# Editing a minibinder against a Bradyrhizobium thioesterase

The target was a PaaI family thioesterase from Bradyrhizobium.

Target sequence: MQSSSTTSEQNGDVPDGFVTVRNAGAFADRNGPLYLRLSDSTLGFCVSSAHCNPVGVCHGGWLGTFLDMQMPLTAMREGGLESQFLLTVSLSMDFLASGAKGSWVEGQATVLKRSKTLFFIQGLAVSGGVPLLRASGVYKMVPADRSRDVPKALK

Starting binder: EFEIIAGTMRRTLAAGREQRDGAGALKRWRIIGFQLRMLIPPDPEAVAAAIGDPDDPEVVEARRRKRDYERLLVIHREILRELEALNRAERAAQ

Computed backbone of the complex, before any changes:
């Protein structure tokens, strides 16, 4: 049994309540590990060297992609969407602060408005109480078919 | 991780009972089921084929994760049945 805490601190600390996401698609799995808190569907990750730009801070584009995953996940939880997929229609981002290597980043999202097929969602990537990125997204609800691996996102 | 997931599932059920809201508890429990799909572990046989060694520690761990996940699905299904029955009984009592 490996109960010593000394070695585990080299990979960053994952807060209580988070579990490893293992099935989020090849892109997310390759750019992880991502973690999920089941109680509220919050995503998180620890900034690793693989996430960083040449100056050693978390790449802004990855933070954008991270929120592009968080916002639909929150909307699906709030809406009870079990058989639908949320397709990104638009995504706007404001980069507010740098994400330091080794820091823990969590997503937050608020559904601002729902229509029959559209969700307007605001997201925030936060580390240590400090907002790193603010995003605003519009998402279209489309049917998810478990016999198809990829939605028709080219529409 | 199994214990964290199982604990979250148990707390979700307990909160529903405390609030006496069978319909709300059922909705929250179905959301847990959706979230469990994000936790599907890699197929151990695919991991074994990719590594080329079925006794590799990573393959052994993949098998353990598959067993744990399958147990979580059984627990989720059993409690889902209970919540559905409770919801039917509450509606019949109206």
């Amino acid at each position: 049994m490996q109960s010593s805490s000394t070695t585990s601190e080299q990979n960053g600390d994952v807060p209580d309540g988070f579990v490893t996401v293992r099935n989020a698609g090849a892109f997310a799995d390759r750019n992880g590990p991502l973690y999920l808190r089941l109680s509220d569907s919050t995503l998180g990750f620890c900034v690793s060297s693989a996430h960083c730009n040449p100056v050693g801070v978390c790449h802004g584009g990855w933070l954008g992609t991270f929120l592009d995953m968080q916002m639909p996940l929150t909307a699906m939880r709030e809406g009870g969407l079990e058989s639908q997929f949320l397709l990104t229609v638009s995504l706007s981002m404001d980069f507010l602060a740098s994400g330091a290597k080794g820091s823990w980043v969590e997503g937050q999202a608020t559904v601002l408005k729902r229509s029959k097929t559209l969700f307007f969602i605001q997201g925030l990537a936060v580390s240590g109480g400090v907002p790193l990125l603010r995003a605003s997204g519009v998402y279209k609800m489309v049917p998810a078919d478990r016999s198809r691996d990829v939605p028709k996102a080219l529409k | 991780e199994f214990e964290i997931i199982a604990g979250t599932m148990r707390r979700t059920l307990a909160a529903g009972r405390e609030q006496r809201d069978g319909a709300g508890a059922l909705k929250r429990w179905r959301i847990i089921g959706f979230q469990l799909r994000m936790l599907i572990p890699p197929d151990p046989e695919a991991v074994a084929a990719a590594i080329g060694d079925p006794d590799d520690p990573e393959v052994v761990e993949a098998r353990r994760r598959k067993r744990d996940y399958e147990r979580l699905l059984v627990i989720h299904r059993e409690i889902l049945r209970e919540l559905e029955a409770l919801n039917r009984a509450e509606r019949a009592a109206q």

All structures and binding changes here were computed, not measured.

## 1. Ile5Ser and Ile31His

Ile5, in the binder's first helix, touched target Val19 and Leu38, while Ile31, in its second, lay against target Arg77. The mutant came out far behind in the prediction and could not be placed reliably. Both edits swapped a hydrophobic side chain for a polar one, probably weakening the packing.

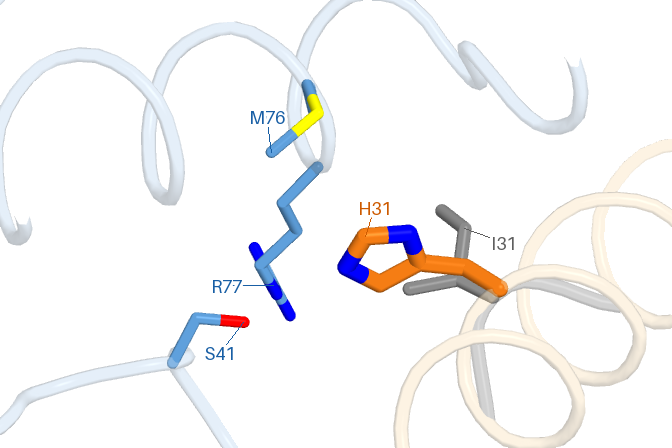
Ile31His laid onto the parent pose near target Ser41, Met76 and Arg77, with the old side chain gray, the new orange and target residues blue. These views use one predicted model apiece and draw its polar contacts as dashes; the text counts only contacts that most of the models share.

## 2. Glu1Tyr and Leu39Val

Binder Glu1 touched target Val19, hydrogen-bonded to Thr20 and formed a salt bridge with Arg22. Leu39, in helix 2, rested on target Val19 and Leu38. Predicted affinity was much lower, and the binding position was uncertain. Losing the carboxylate or shortening the leucine could each have been responsible.

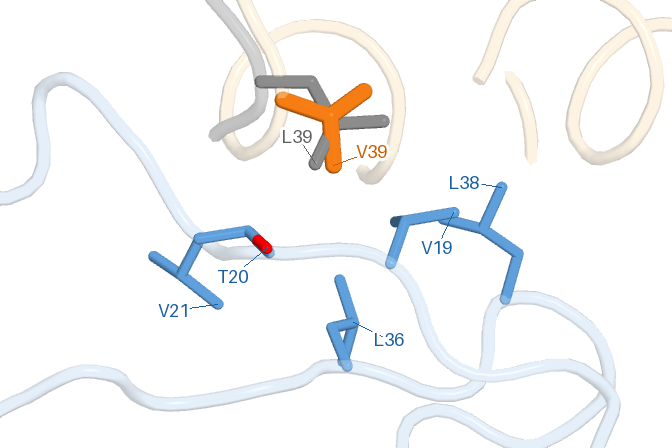
Leu39Val near target Val19, Val21 and Leu38.

## 3. Arg28Leu and Trp29Leu

Neither original residue, both in helix 2, kept a steady contact with the target. The mutant scored far above the parent sequence in the prediction and replaced it. Leu28 only grazed target Arg77, and Leu29 had no lasting partner, so contacts did not explain the gain. Leucine favors helices and may have steadied this one.

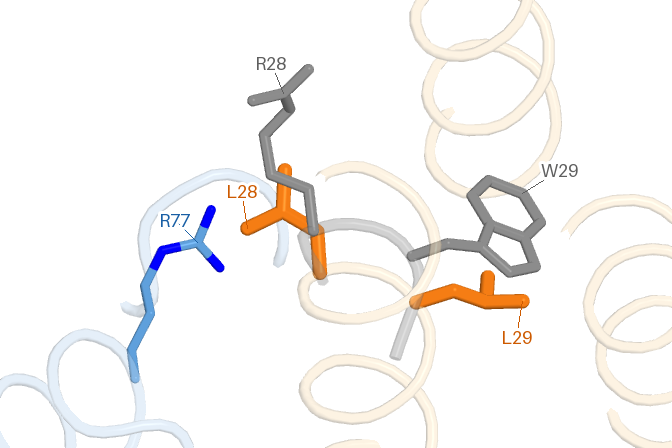
Arg28Leu and Trp29Leu with target Arg77.

## 4. Ile4Thr and Arg65Glu

Binder Ile4 lay against target Gly17 and Val19. Arg65, in helix 4, sat beside the similarly charged target Arg22. Predicted affinity was essentially unchanged, and neither edit was kept. Thr4 retained the same partners and Glu65 formed a salt bridge with target Arg22, but binder Glu1 lost its own, so one charge pair may simply have replaced another.

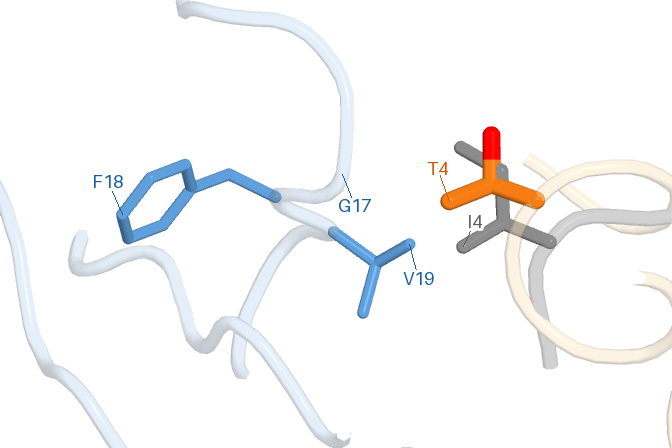
Ile4Thr beside target Gly17, Phe18 and Val19.

## 5. Ile31Leu and Ile32Val

In helix 2, Ile31 touched target Arg77 and Ile32 brushed target Leu38. The mutant ranked about level in the prediction, so the parent sequence stayed. Leu31 added a contact with target Met76, while Val32 remained marginal. These similar hydrophobic side chains seemed to do much the same job.

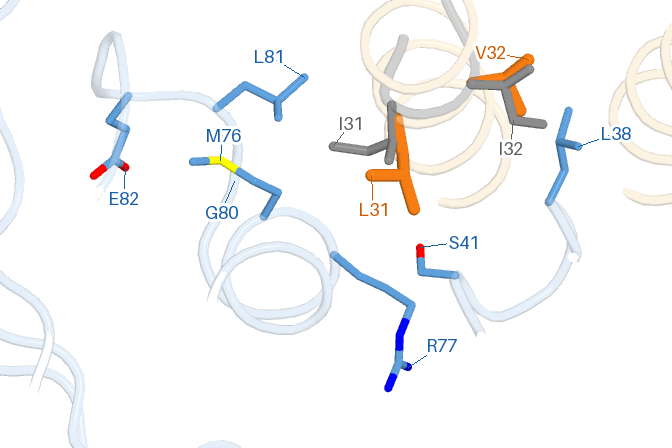
Ile31Leu and Ile32Val near target Leu38, Met76 and Arg77.

## 6. Arg65Glu and His76Tyr

Both edits fell in helix 4, where Arg65 faced target Arg22 and His76 had no steady target partner. The mutant came out ahead in the prediction and became the parent sequence.

Glu65 again took over the Arg22 salt bridge from Glu1. Tyr76 reached target Leu154, as did binder Leu36, and binder Arg37 met target Val150. Since Arg65Glu had brought no gain alongside Ile4Thr, the added packing near the target's C-terminus was a plausible cause, though His76Tyr was never tested alone.

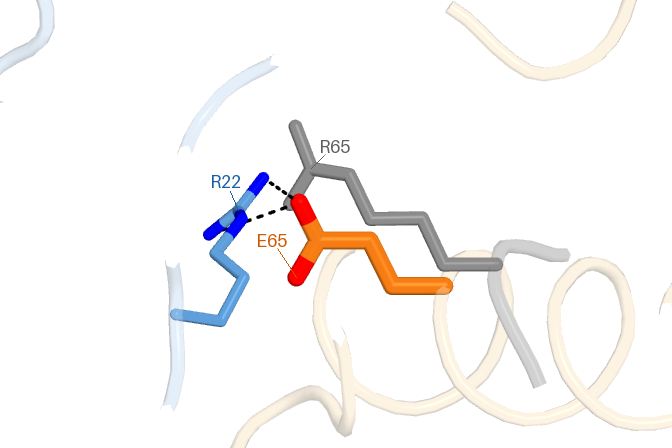
Arg65Glu beside target Arg22.

## 7. Leu39Glu and Glu58Asn

Binder Leu39 sat against target Val19 and Leu38, whereas Glu58, in helix 4, made no steady contact. The pair was expected to hurt binding badly, and no dependable arrangement emerged. A carboxylate on that hydrophobic patch was the likelier problem.

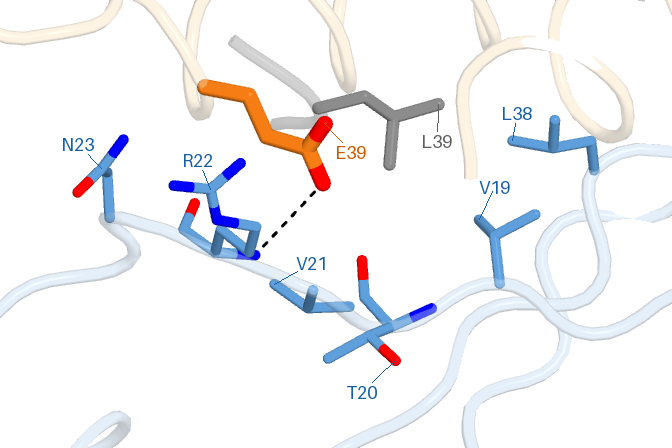
Leu39Glu near target Val19, Val21 and Leu38.

## 8. Lys27Asn and Met38Glu

In helix 2, Lys27 skimmed target Arg77 and Glu78. Met38 nestled against target Val21, Leu36 and Leu73, its backbone hydrogen-bonding to those of Arg22 and Asn23. The mutant ranked far lower in the prediction, without a trustworthy placement. Burying a charge among those nonpolar residues was probably costly.

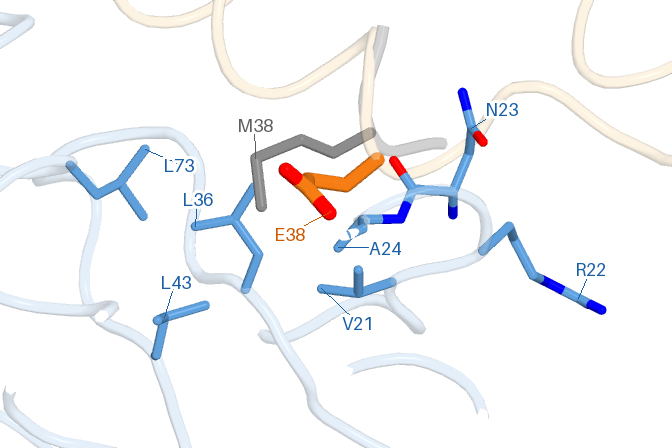
Met38Glu laid onto the parent pose among target Val21, Leu36 and Leu73.

## 9. Leu39Tyr and Ile40Phe

Binder Leu39 contacted target Val19 and Leu38, and Ile40, in the following loop, contacted target Pro151. Predicted affinity was far lower. The binder shifted: Tyr39 made the backbone bonds to target Arg22 and Asn23, Phe40 moved onto target residues 19–22 and Leu36, and Met38 left target Val21. The larger rings apparently did not fit the original arrangement.

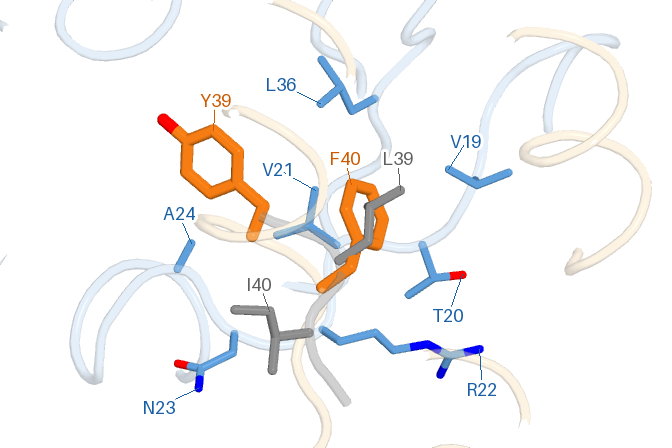
Leu39Tyr and Ile40Phe near target Val19, Val21, Arg22 and Asn23.

## 10. Leu28Ile and Leu39Ile

Binder Leu28 lightly touched target Arg77, and Leu39 leaned on target Val19 and Leu38. The mutant scored well below the parent sequence in the prediction. Ile28 had no steady contact, and Ile39 only grazed target residues 19–23. With size and hydrophobicity preserved, shape probably mattered: isoleucine branches nearer the backbone and suits helices less well.

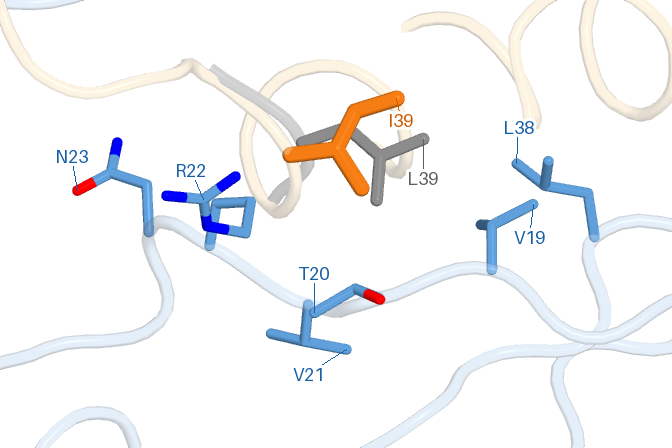
Leu39Ile near target Val19, Val21 and Leu38.

## 11. Ile31Asn and Arg37Asp

Binder Ile31 met target Arg77. Arg37, also in helix 2, touched target Val150 and hydrogen-bonded through its backbone to Asn23. This mutant came out behind in the prediction. Asn31 kept its contact and gained a hydrogen bond to target Ser41. Asp37 kept the backbone bond but lost Val150, while binder Leu36 and Arg77 lost target Leu154 and Ala153, respectively. The lost packing seemed to outweigh the new bond.

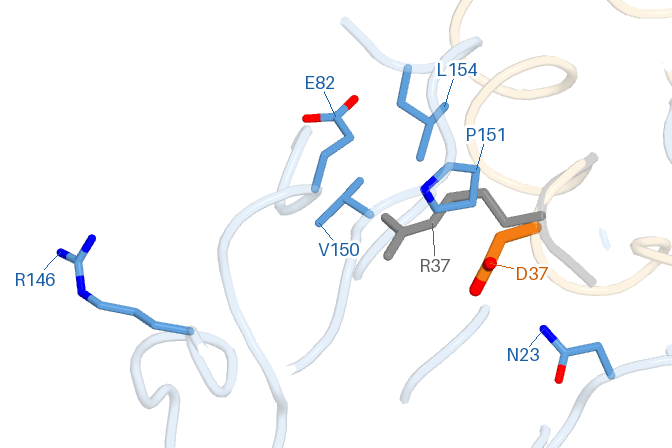
Arg37Asp near target Asn23, Val150 and Leu154.

## 12. Gln35Leu and Leu73Trp

Gln35, in helix 2, touched target Leu36 and hydrogen-bonded to Ser41 and the Leu38 backbone. Binder Leu73, in helix 4, contacted target Pro151, Ala153 and Leu154. Predicted affinity was lower. The binder shifted, with Leu35 touching target Leu36, Leu38 and Met76, and Trp73 finding no steady partner. Leucine's lack of side-chain hydrogen bonds and tryptophan's bulk may both have contributed.

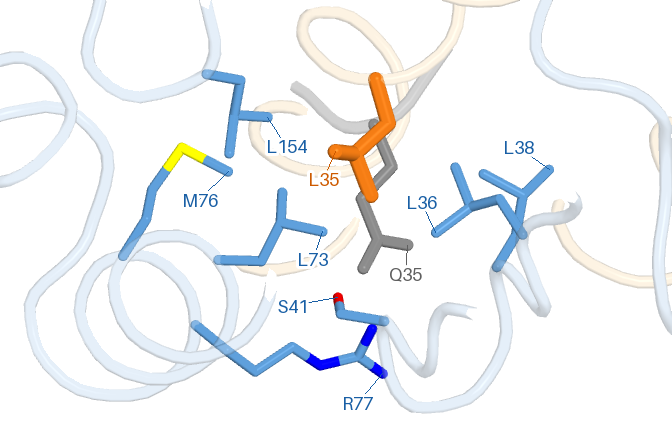
Gln35Leu among target Leu36, Leu38, Ser41 and Met76.

## 13. Ile32Tyr and Phe34Tyr

In helix 2, Ile32 just reached target Leu38 and Phe34 rested on target Met76. Together the edits were expected to hurt considerably. Tyr32 settled against target Leu38, and Tyr34 added contact with target Glu82 and a hydrogen bond to the Gln84 backbone. However, binder Met38 lost target Leu36 and binder Leu39 lost target Leu38, suggesting that the additions disturbed more valuable packing.

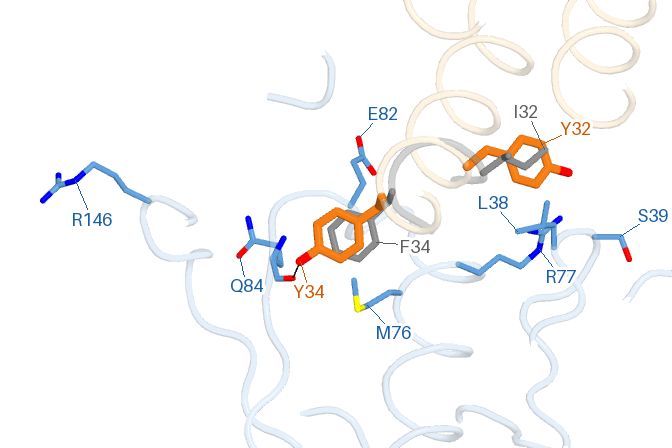
Ile32Tyr and Phe34Tyr near target Leu38, Met76, Glu82 and Gln84.

## 14. Glu1Lys and Glu58Asp

Binder Glu1 touched target Val19 and hydrogen-bonded to Thr20, while Glu58 had no steady partner. The mutant ranked much lower in the prediction. Asp58 also lacked contacts, Lys1 merely brushed Val19, and binder Leu39 lost target Leu38. Losing the Thr20 bonds and bringing positive charge toward target Arg22 may have loosened this end.

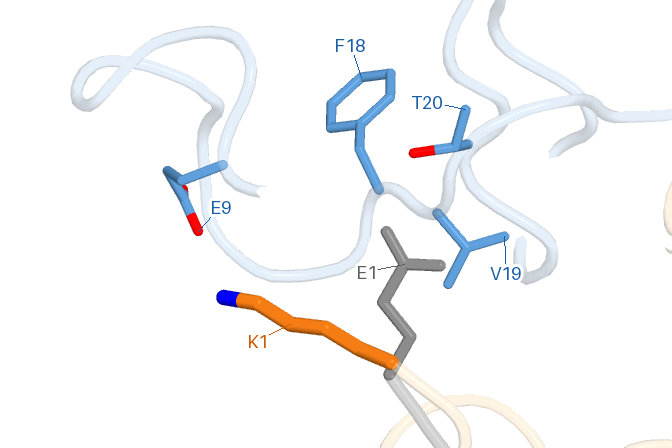
Glu1Lys near target Val19 and Thr20.

## 15. Arg37Met and Ile40Trp

Binder Arg37 touched target Val150 and made a backbone bond to Asn23, and Ile40 touched target Pro151. The prediction put the mutant far below the parent sequence. Met37 kept the bond and met Pro151, but Trp40 only skimmed target Arg22 and Asn23. Binder Leu73 lost Pro151, and Gln35 lost its bond to target Leu38. As in mutant 9, a ring at position 40 may have been too bulky.

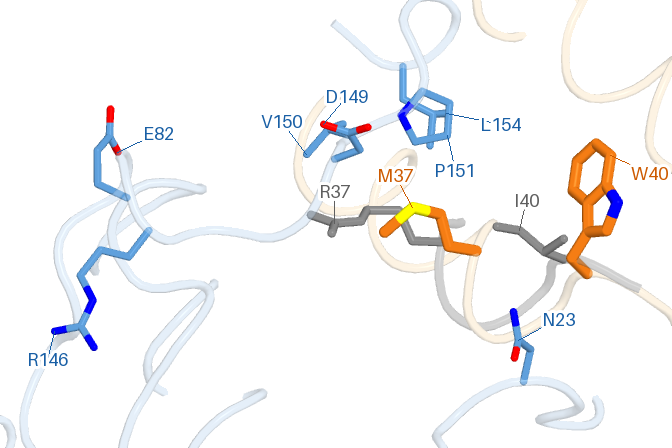
Arg37Met and Ile40Trp near target Asn23, Val150 and Pro151.

## 16. Leu39Val and Tyr76Glu

Binder Leu39 lay on target Val19 and Leu38, and Tyr76 on target Leu154. The mutant fell far behind in the prediction. Val39 made only glancing contacts, Glu76 had no steady ones, and binder Gln35 lost its bond to target Leu38. Hydrophobic packing appeared to have weakened at both sites.

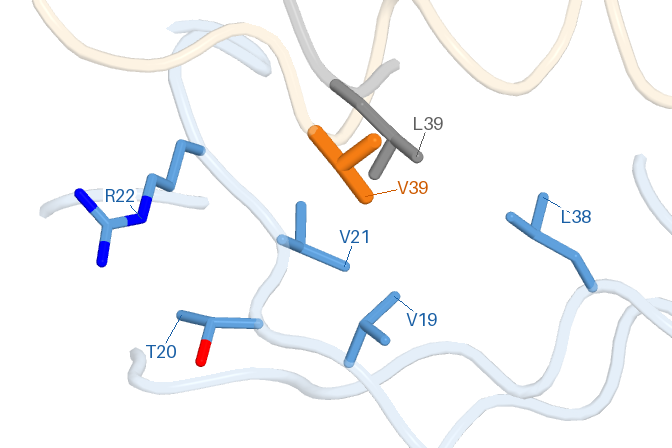
Leu39Val near target Val19, Val21 and Leu38.

## The resulting design and the target's preferences

Mutant 6 was the best design, carrying Arg28Leu, Trp29Leu, Arg65Glu and His76Tyr. It ranked far above the starting binder, with a confidently predicted interface.

Final binder: EFEIIAGTMRRTLAAGREQRDGAGALKLLRIIGFQLRMLIPPDPEAVAAAIGDPDDPEVVEARREKRDYERLLVIYREILRELEALNRAERAAQ

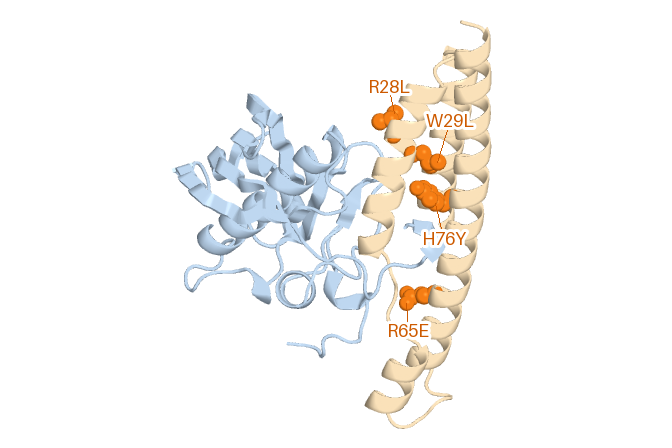
The final complex, with the target pale blue, the binder pale orange and the changed side chains as orange spheres.

Because edits always came in pairs, single-position preferences remained inferences. The predictions favored a well-fitted hydrophobic center on helix 2: Met38 against target Val21, Leu36 and Leu73, Phe34 against target Met76, and Leu39, supported by Ile5, against target Val19 and Leu38. Every mutant that replaced Leu39 ranked far lower. Isoleucine or leucine suited binder position 31, and the largest gain came with leucines at 28 and 29, which made little target contact.

Around that center, the predictions favored Glu1 bonding to target Thr20, Gln35 bonding to target Ser41 and Leu38, and the backbones of binder residues 37 and 38 bonding to the target's Arg22–Asn23 loop. The best design also set Glu65 opposite target Arg22 and covered target Val150, Pro151, Ala153 and Leu154 with binder Leu36, Arg37, Ile40, Leu73, Tyr76 and Arg77.

The predictions argued against acidic side chains at binder positions 37, 38, 39 and 76, lysine or tyrosine at 1, large rings at 39, 40 and 73, and new hydrogen bonds gained at the expense of existing packing.